The target is a PadR family transcriptional regulator from Actinomycetes, possibly just one domain of it. Its binding site combines a helical surface rich in tyrosine and glycine with neighbouring loops and strands that carry positive charges.

Target sequence: MSDSTTDWPLPWVRAAMGTAVLACLETADLHGYAIAERLGERGFGRPKGGSLYPLLGALEAGGAIEASWVPGERGPGRRTYALTVTGRSQLAAEREGWARLVAALSPQPSREGVVAG

Starting minibinder, 90 residues: PTLEEQKDAEMQDFDARMEKIFMKADKPLNKARSFVENEMAGASKALRNLLYAAIDAPKQKMNEAFDKIEDKFKARLDAKYEAKRAAEQQ

Nothing here was measured in a lab: structures and binding outcomes alike are computed.

At the start, the binder's first helix lies against target Y33, Y53, R78, R79 and Y81, while its second meets target K48, G49, G50 and P54. Each round is compared with the parent sequence, meaning the best design so far.

Round 1 introduces M11→L, A16→L and E19→L into the binder. What happens to binding?

Result: Predicted binding decreases sharply. In the parent sequence, these first-helix residues touch target Y33, R78 and the Y53/R79/Y81 patch respectively, with binder E19 hydrogen-bonding to target Y81. The variant cannot be placed reliably, so its contacts are unknown, though leucine could not supply that bond.

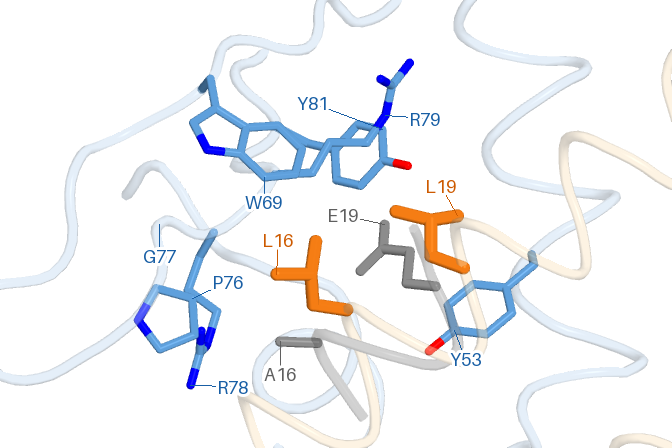
E19→L and A16→L near target Y53, R78 and Y81, with old side chains gray, new ones orange and target residues blue. Each close-up shows one of several predicted models, with close polar atoms joined by dashes; some don't hold up in repeat predictions, and the text doesn't count them.

What happens to binding in the round 2 variant, A16→T, N63→A and E70→Q?

Result: It likely goes down. Binder T16 only grazes target R78, where alanine fitted closely. On the binder's second helix, A63 loses target P54, and Q70 keeps the hydrogen bond to the target's G49 backbone but leaves K48, perhaps for want of a negative charge.

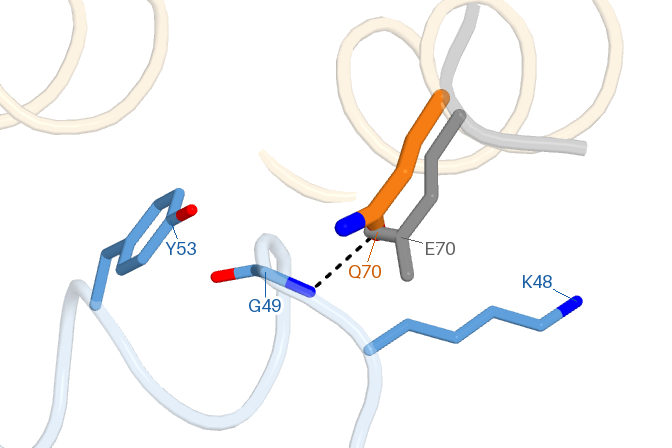
E70→Q beside target K48 and G49.

How would you characterise the impact of round 3's Q12→Y, D15→E and E19→D on the bound state?

Result: The modelled bound state is greatly destabilised. Binder Y12 trades target Y33 for H31, E15 loses a backbone hydrogen bond with target Y53, and D19 gains a salt bridge to target R79. Elsewhere, binder E70 leaves target K48. These mixed changes single out no cause.

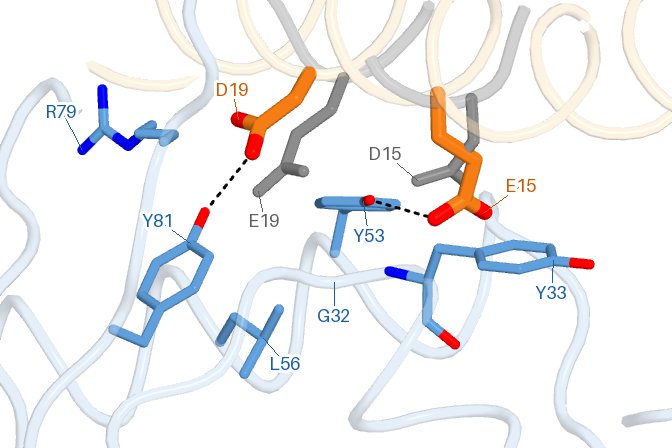
E19→D and D15→E among target Y33, Y53, R79 and Y81.

Is the round 4 variant, N63→D, E70→R and K74→R, a stronger binder?

Result: No, it is predicted to be far weaker, and no dependable complex emerges. Binder N63 had touched target G50 and P54, while K74 had no steady partner. Arginine at binder position 70 puts a positive charge where glutamate met target K48, so repulsion is plausible.

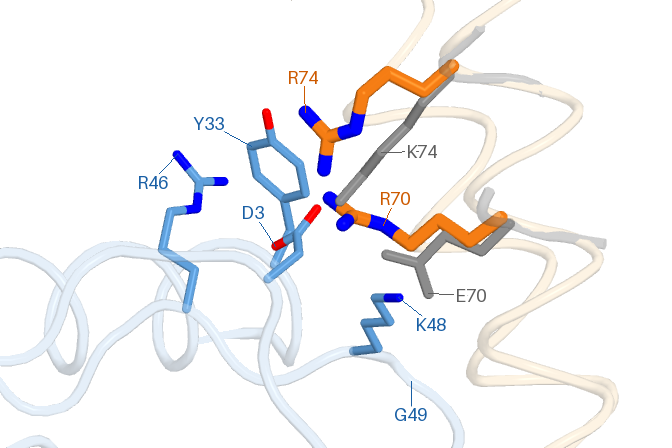
E70→R and K74→R laid onto the parent's pose, near target K48 and G49.

Assume F22→Y, D67→I and D71→N are introduced in round 5. Is binding predicted to drop?

Result: Yes, it is predicted to drop steeply. Binder Y22 retains the contacts with target Y53 and P54. However, I67 cannot hydrogen-bond to the target's G50 backbone, and N71 reduces a salt bridge with target K48 to a hydrogen bond. Both lost acids may matter.

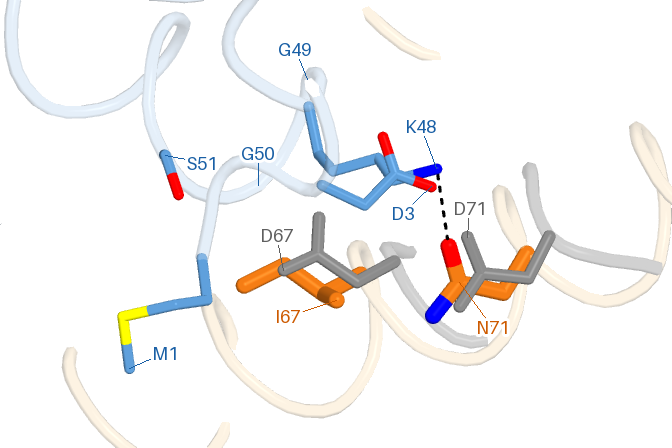
D67→I and D71→N beside target K48 and G50.

How do round 6's M11→I, D13→Y and E70→Q change affinity?

Result: They are expected to lower it greatly. Binder I11 still touches target Y33, and Y13 reaches target P76, but Q70 again lets go of target K48. Binder D15 also loses its backbone hydrogen bond with target Y53, so the cost may be shared.

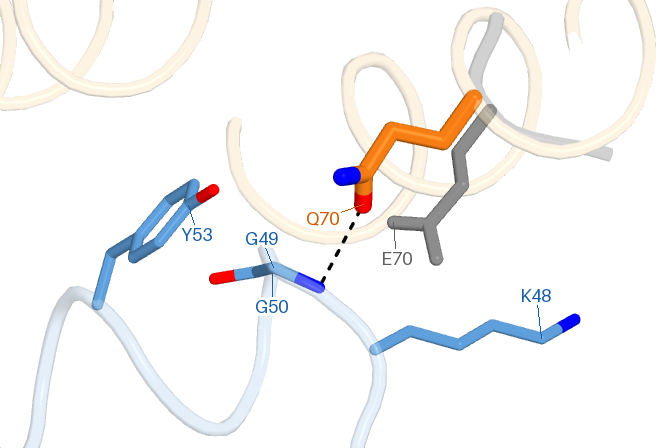
E70→Q near target K48, G49 and G50.

Round 7 brings in D8→I, E19→Q and E70→D. What happens to binding?

Result: Computed binding decreases sharply. Binder I8 rests on target Y33 without the former hydrogen bond. Q19 still bonds to target Y81 but offers no charge to neighbouring R79. D70 touches target K48 yet loses the bond to the G49 backbone, suggesting that reach matters as well as charge.

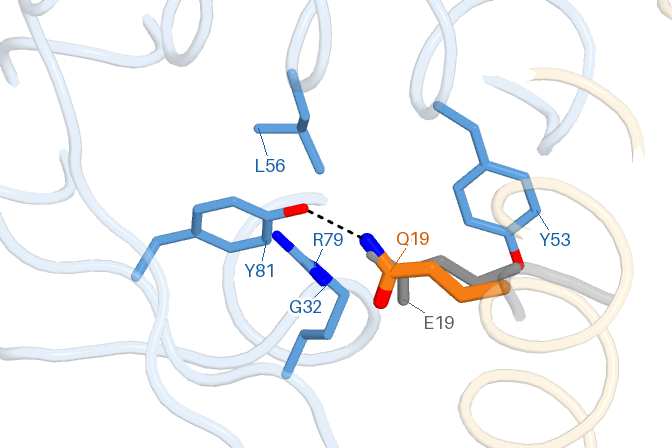
E19→Q beside target Y53, R79 and Y81.

What happens to binding with D15→W, E19→D and M23→V in round 8?

Result: It is predicted to go down. Binder D15 had hydrogen-bonded to target Y33 and Y53; tryptophan spreads across target G32, Y33, A36, K48, G49, L52 and Y53. Meanwhile, the shorter D19 loses target Y81, and V23 keeps target R79 but not Y53. These losses may outweigh the broader packing.

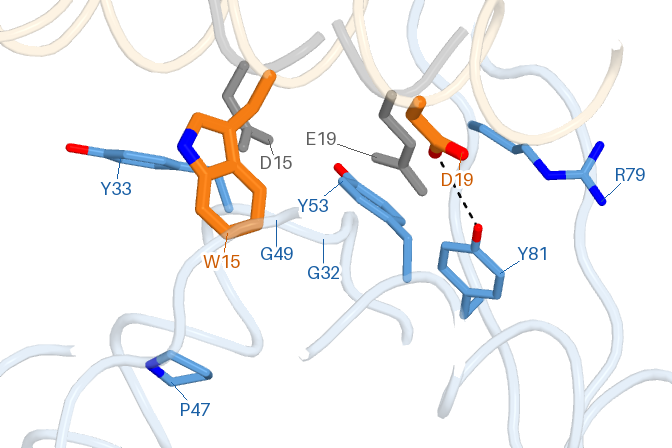
D15→W and E19→D among target Y33, G49, Y53 and Y81.

What is the impact of round 9's D8→N, D13→K and E70→F on the bound state?

Result: It is strongly destabilised in the prediction. Binder N8 loses the hydrogen bond to target Y33, and K13 finds no steady partner. F70 lies against target G49 and Y53, apparently a poor exchange for glutamate's hold on target K48 and the G49 backbone.

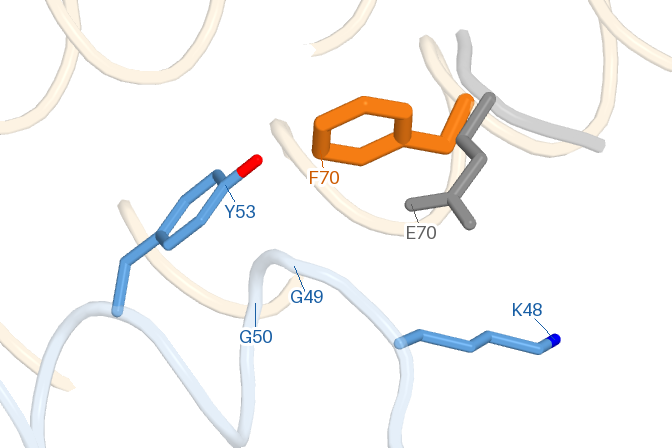
E70→F near target K48, G49 and Y53.

Does round 10, with D8→E, M18→L and M23→H, give a stronger binder?

Result: No, a weaker one is predicted. Binder E8 keeps the hydrogen bond to target Y33 but remains near the like-charged target E37. L18 settles onto target Y53, while H23 leaves that ring and hydrogen-bonds to target R79. The contacts do not clearly explain the decline.

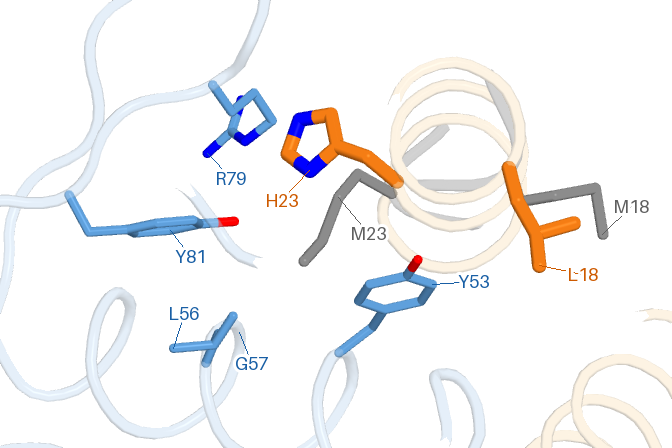
M23→H and M18→L beside target Y53 and R79.

Suppose round 11 introduces D13→N, D15→W and M23→V. Is binding predicted to drop?

Result: No, it is predicted to rise, and this variant becomes the parent sequence. Binder N13 contacts target P76 and hydrogen-bonds to R78, both of which aspartate only brushed. W15 again spans the target surface from G32 to Y53, where glycines plausibly leave room for a broad ring, and V23 touches target R79. Binder M18 and F66 also close onto target Y53.

Round 8 shares W15 and V23, so the difference lies in gaining N13, retaining E19, or both.

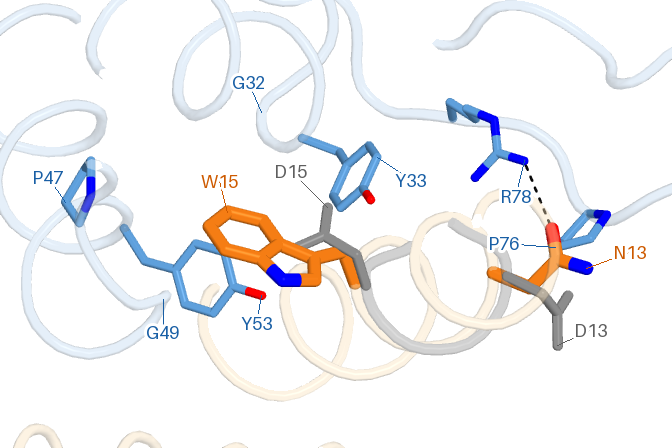
D15→W and D13→N among target Y33, Y53, P76 and R78.

How do N13→W, W15→I and N63→L change affinity in round 12?

Result: Predicted affinity falls a long way. Binder I15 reaches only target Y33, giving up most of tryptophan's footprint, and W13 keeps target P76 without the bond to R78. L63 preserves the contacts with target G50 and P54, making the first-helix mutations the likelier causes.

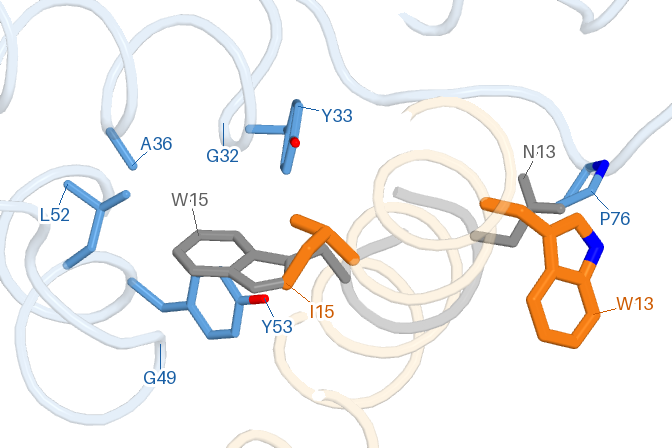
W15→I and N13→W near target Y33, Y53 and P76.

Round 13 introduces N63→Y, D71→E and D78→S. What happens to binding?

Result: Predicted binding stays about level, and the parent sequence is kept. Binder Y63 covers target G50 and P54 as asparagine did, E71 maintains the salt bridge to target K48, and binder position 78 has no steady contact either way.

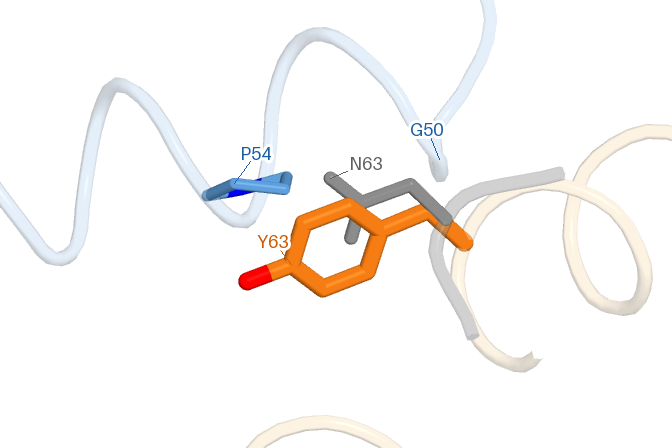
N63→Y beside target G50 and P54.

What happens to binding in round 14's A16→S, M18→G and E70→N variant?

Result: It is expected to go down sharply. The mutated positions all but lose their respective target partners: P76 and R78, Y53, and K48. The hydrogen bond to the target's G49 backbone disappears too, and glycine may loosen the binder's first helix.

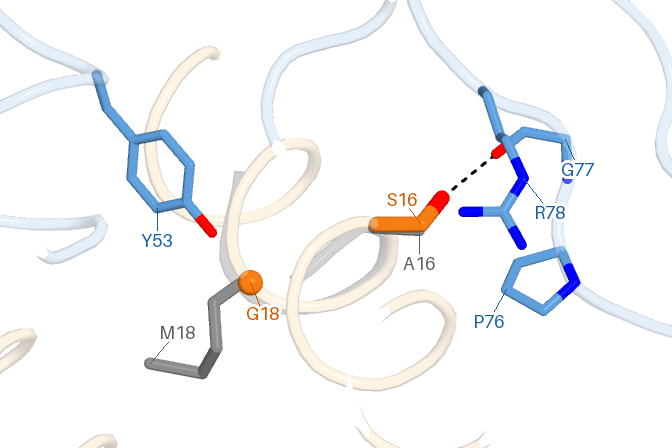
A16→S and M18→G near target Y53, P76 and R78.

How do round 15's M18→Q, D56→N and P58→V affect the bound state?

Result: The modelled bound state is stabilised, and all three mutations join the parent sequence. Binder Q18 lies on target Y53 as methionine did, while N56 and V58, on the second helix, make no steady target contact. Binder N63 loses target P54. The contacts do not explain the gain; replacing proline might steady the helix, but no variant tests that alone.

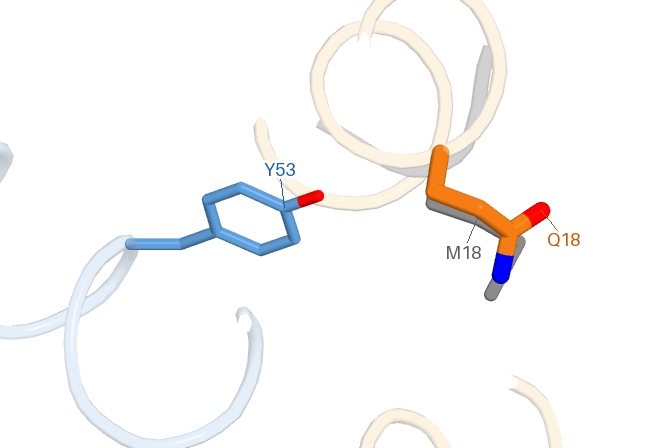
M18→Q beside target Y53.

Is the round 16 variant, with binder mutations E19→D, V23→A and E37→D, any stronger?

Result: No, it is predicted to bind far more weakly. Binder D19 keeps the bond to target Y81 and adds a salt bridge to R79, but A23 no longer reaches that arginine. Binder position 37 stays out of contact. Lost packing or a less comfortable fit of the shorter acid could be responsible.

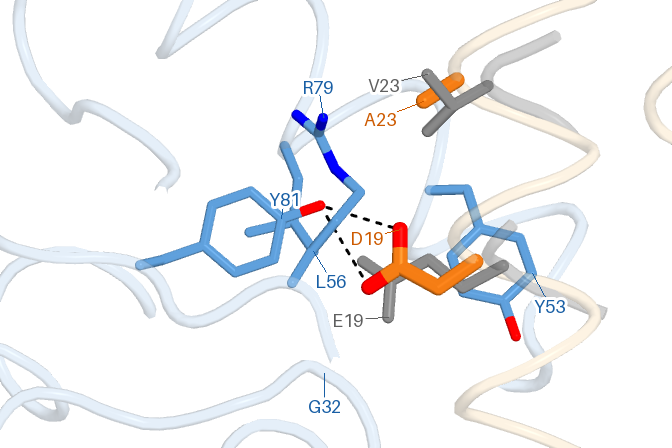
E19→D and V23→A near target Y53, R79 and Y81.

Assume A16→I, E19→G and E70→T are introduced in round 17. Is binding predicted to drop?

Result: Yes, a large drop is predicted, with no trustworthy placement of the binder. Removing both glutamates presumably costs the hydrogen bonds to target Y81 and G49, and isoleucine may crowd target P76 and R78 where alanine fitted.

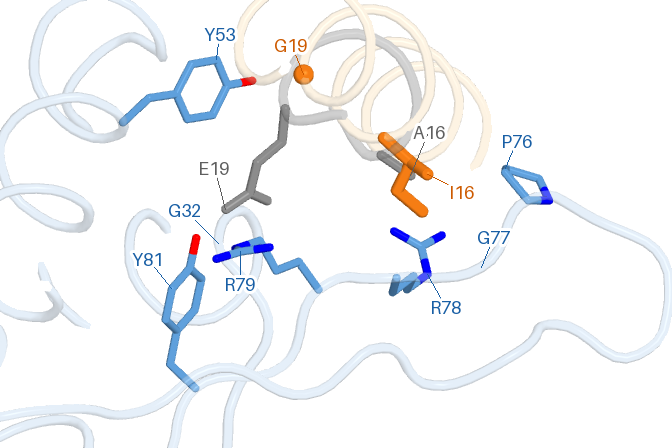
E19→G and A16→I laid onto the parent's pose, near target P76, R78 and Y81.

How do round 18's E19→A, D67→A and K74→M change affinity?

Result: They greatly lower predicted affinity and leave the binding arrangement uncertain. Binder K74 had no steady partner, so suspicion falls on the alanines, which cannot reproduce the acids' hydrogen bonds to target Y81 and the G50 backbone.

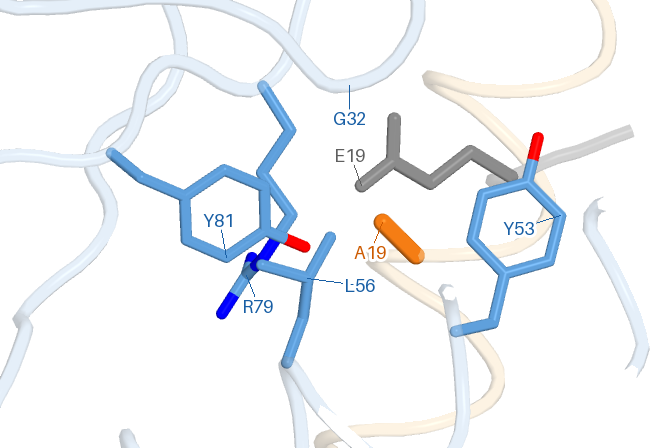
E19→A beside target Y53, R79 and Y81.

Round 19 brings in E19→S, V23→I and E70→R. What happens to binding?

Result: Computed binding decreases steeply. No reliable complex is obtained, so whether binder I23 still meets target R79 is unknown. S19 is probably too short to span target Y53, R79 and Y81, and R70 may repel target K48.

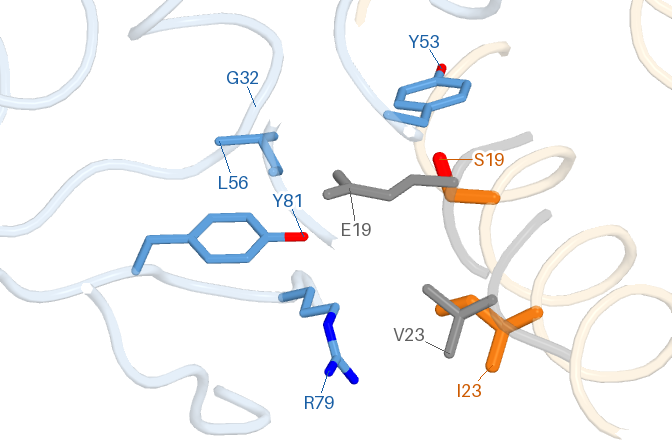
E19→S and V23→I laid onto the parent's pose, near target Y53, R79 and Y81.

Which design comes out best overall?

It is the round 15 variant, carrying D13→N, D15→W, M18→Q, M23→V, D56→N and P58→V. It is predicted to bind far better than the starting design, and its interface is modelled with confidence.

Final sequence: PTLEEQKDAEMQNFWARQEKIFVKADKPLNKARSFVENEMAGASKALRNLLYAAINAVKQKMNEAFDKIEDKFKARLDAKYEAKRAAEQQ

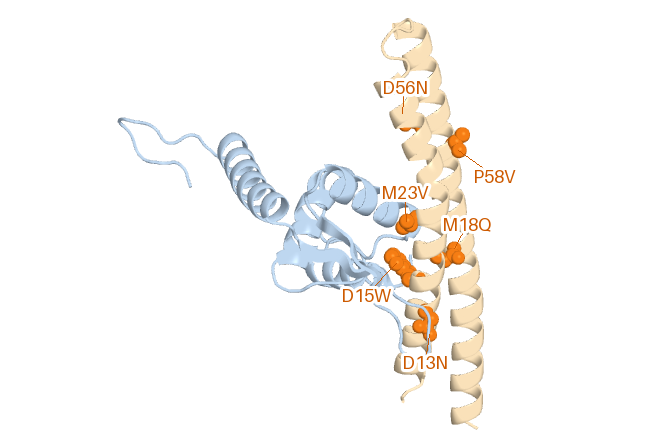
The whole final complex, with the target pale blue, the binder pale orange and side chains that differ from the start as orange spheres.

What does this target want from a binder?

On the binder's first helix, the predictions favour tryptophan at 15, covering the surface between target Y33 and Y53, together with glutamate at 19, reaching target R79 and Y81. Asparagine at 13 and a small alanine at 16 suit target P76 and R78. Binder D8, M11 and Q12 flank target Y33; binder Q18, F22 and F66 surround target Y53; and binder V23 rests on target R79.

On the second helix, they favour acids at 67, 70 and 71, facing target K48 and the backbone of G49 and G50. Position 63 appears to tolerate tyrosine, and 71 either acid.

The changes to avoid are replacing binder E19 or E70, even with aspartate, neutralising D67 or D71, enlarging A16, shrinking W15, and trimming positions 18 or 23 until they lose contact. Every variant with such a mutation is predicted to bind worse, although mutations always come in groups here, so each individual preference remains an inference.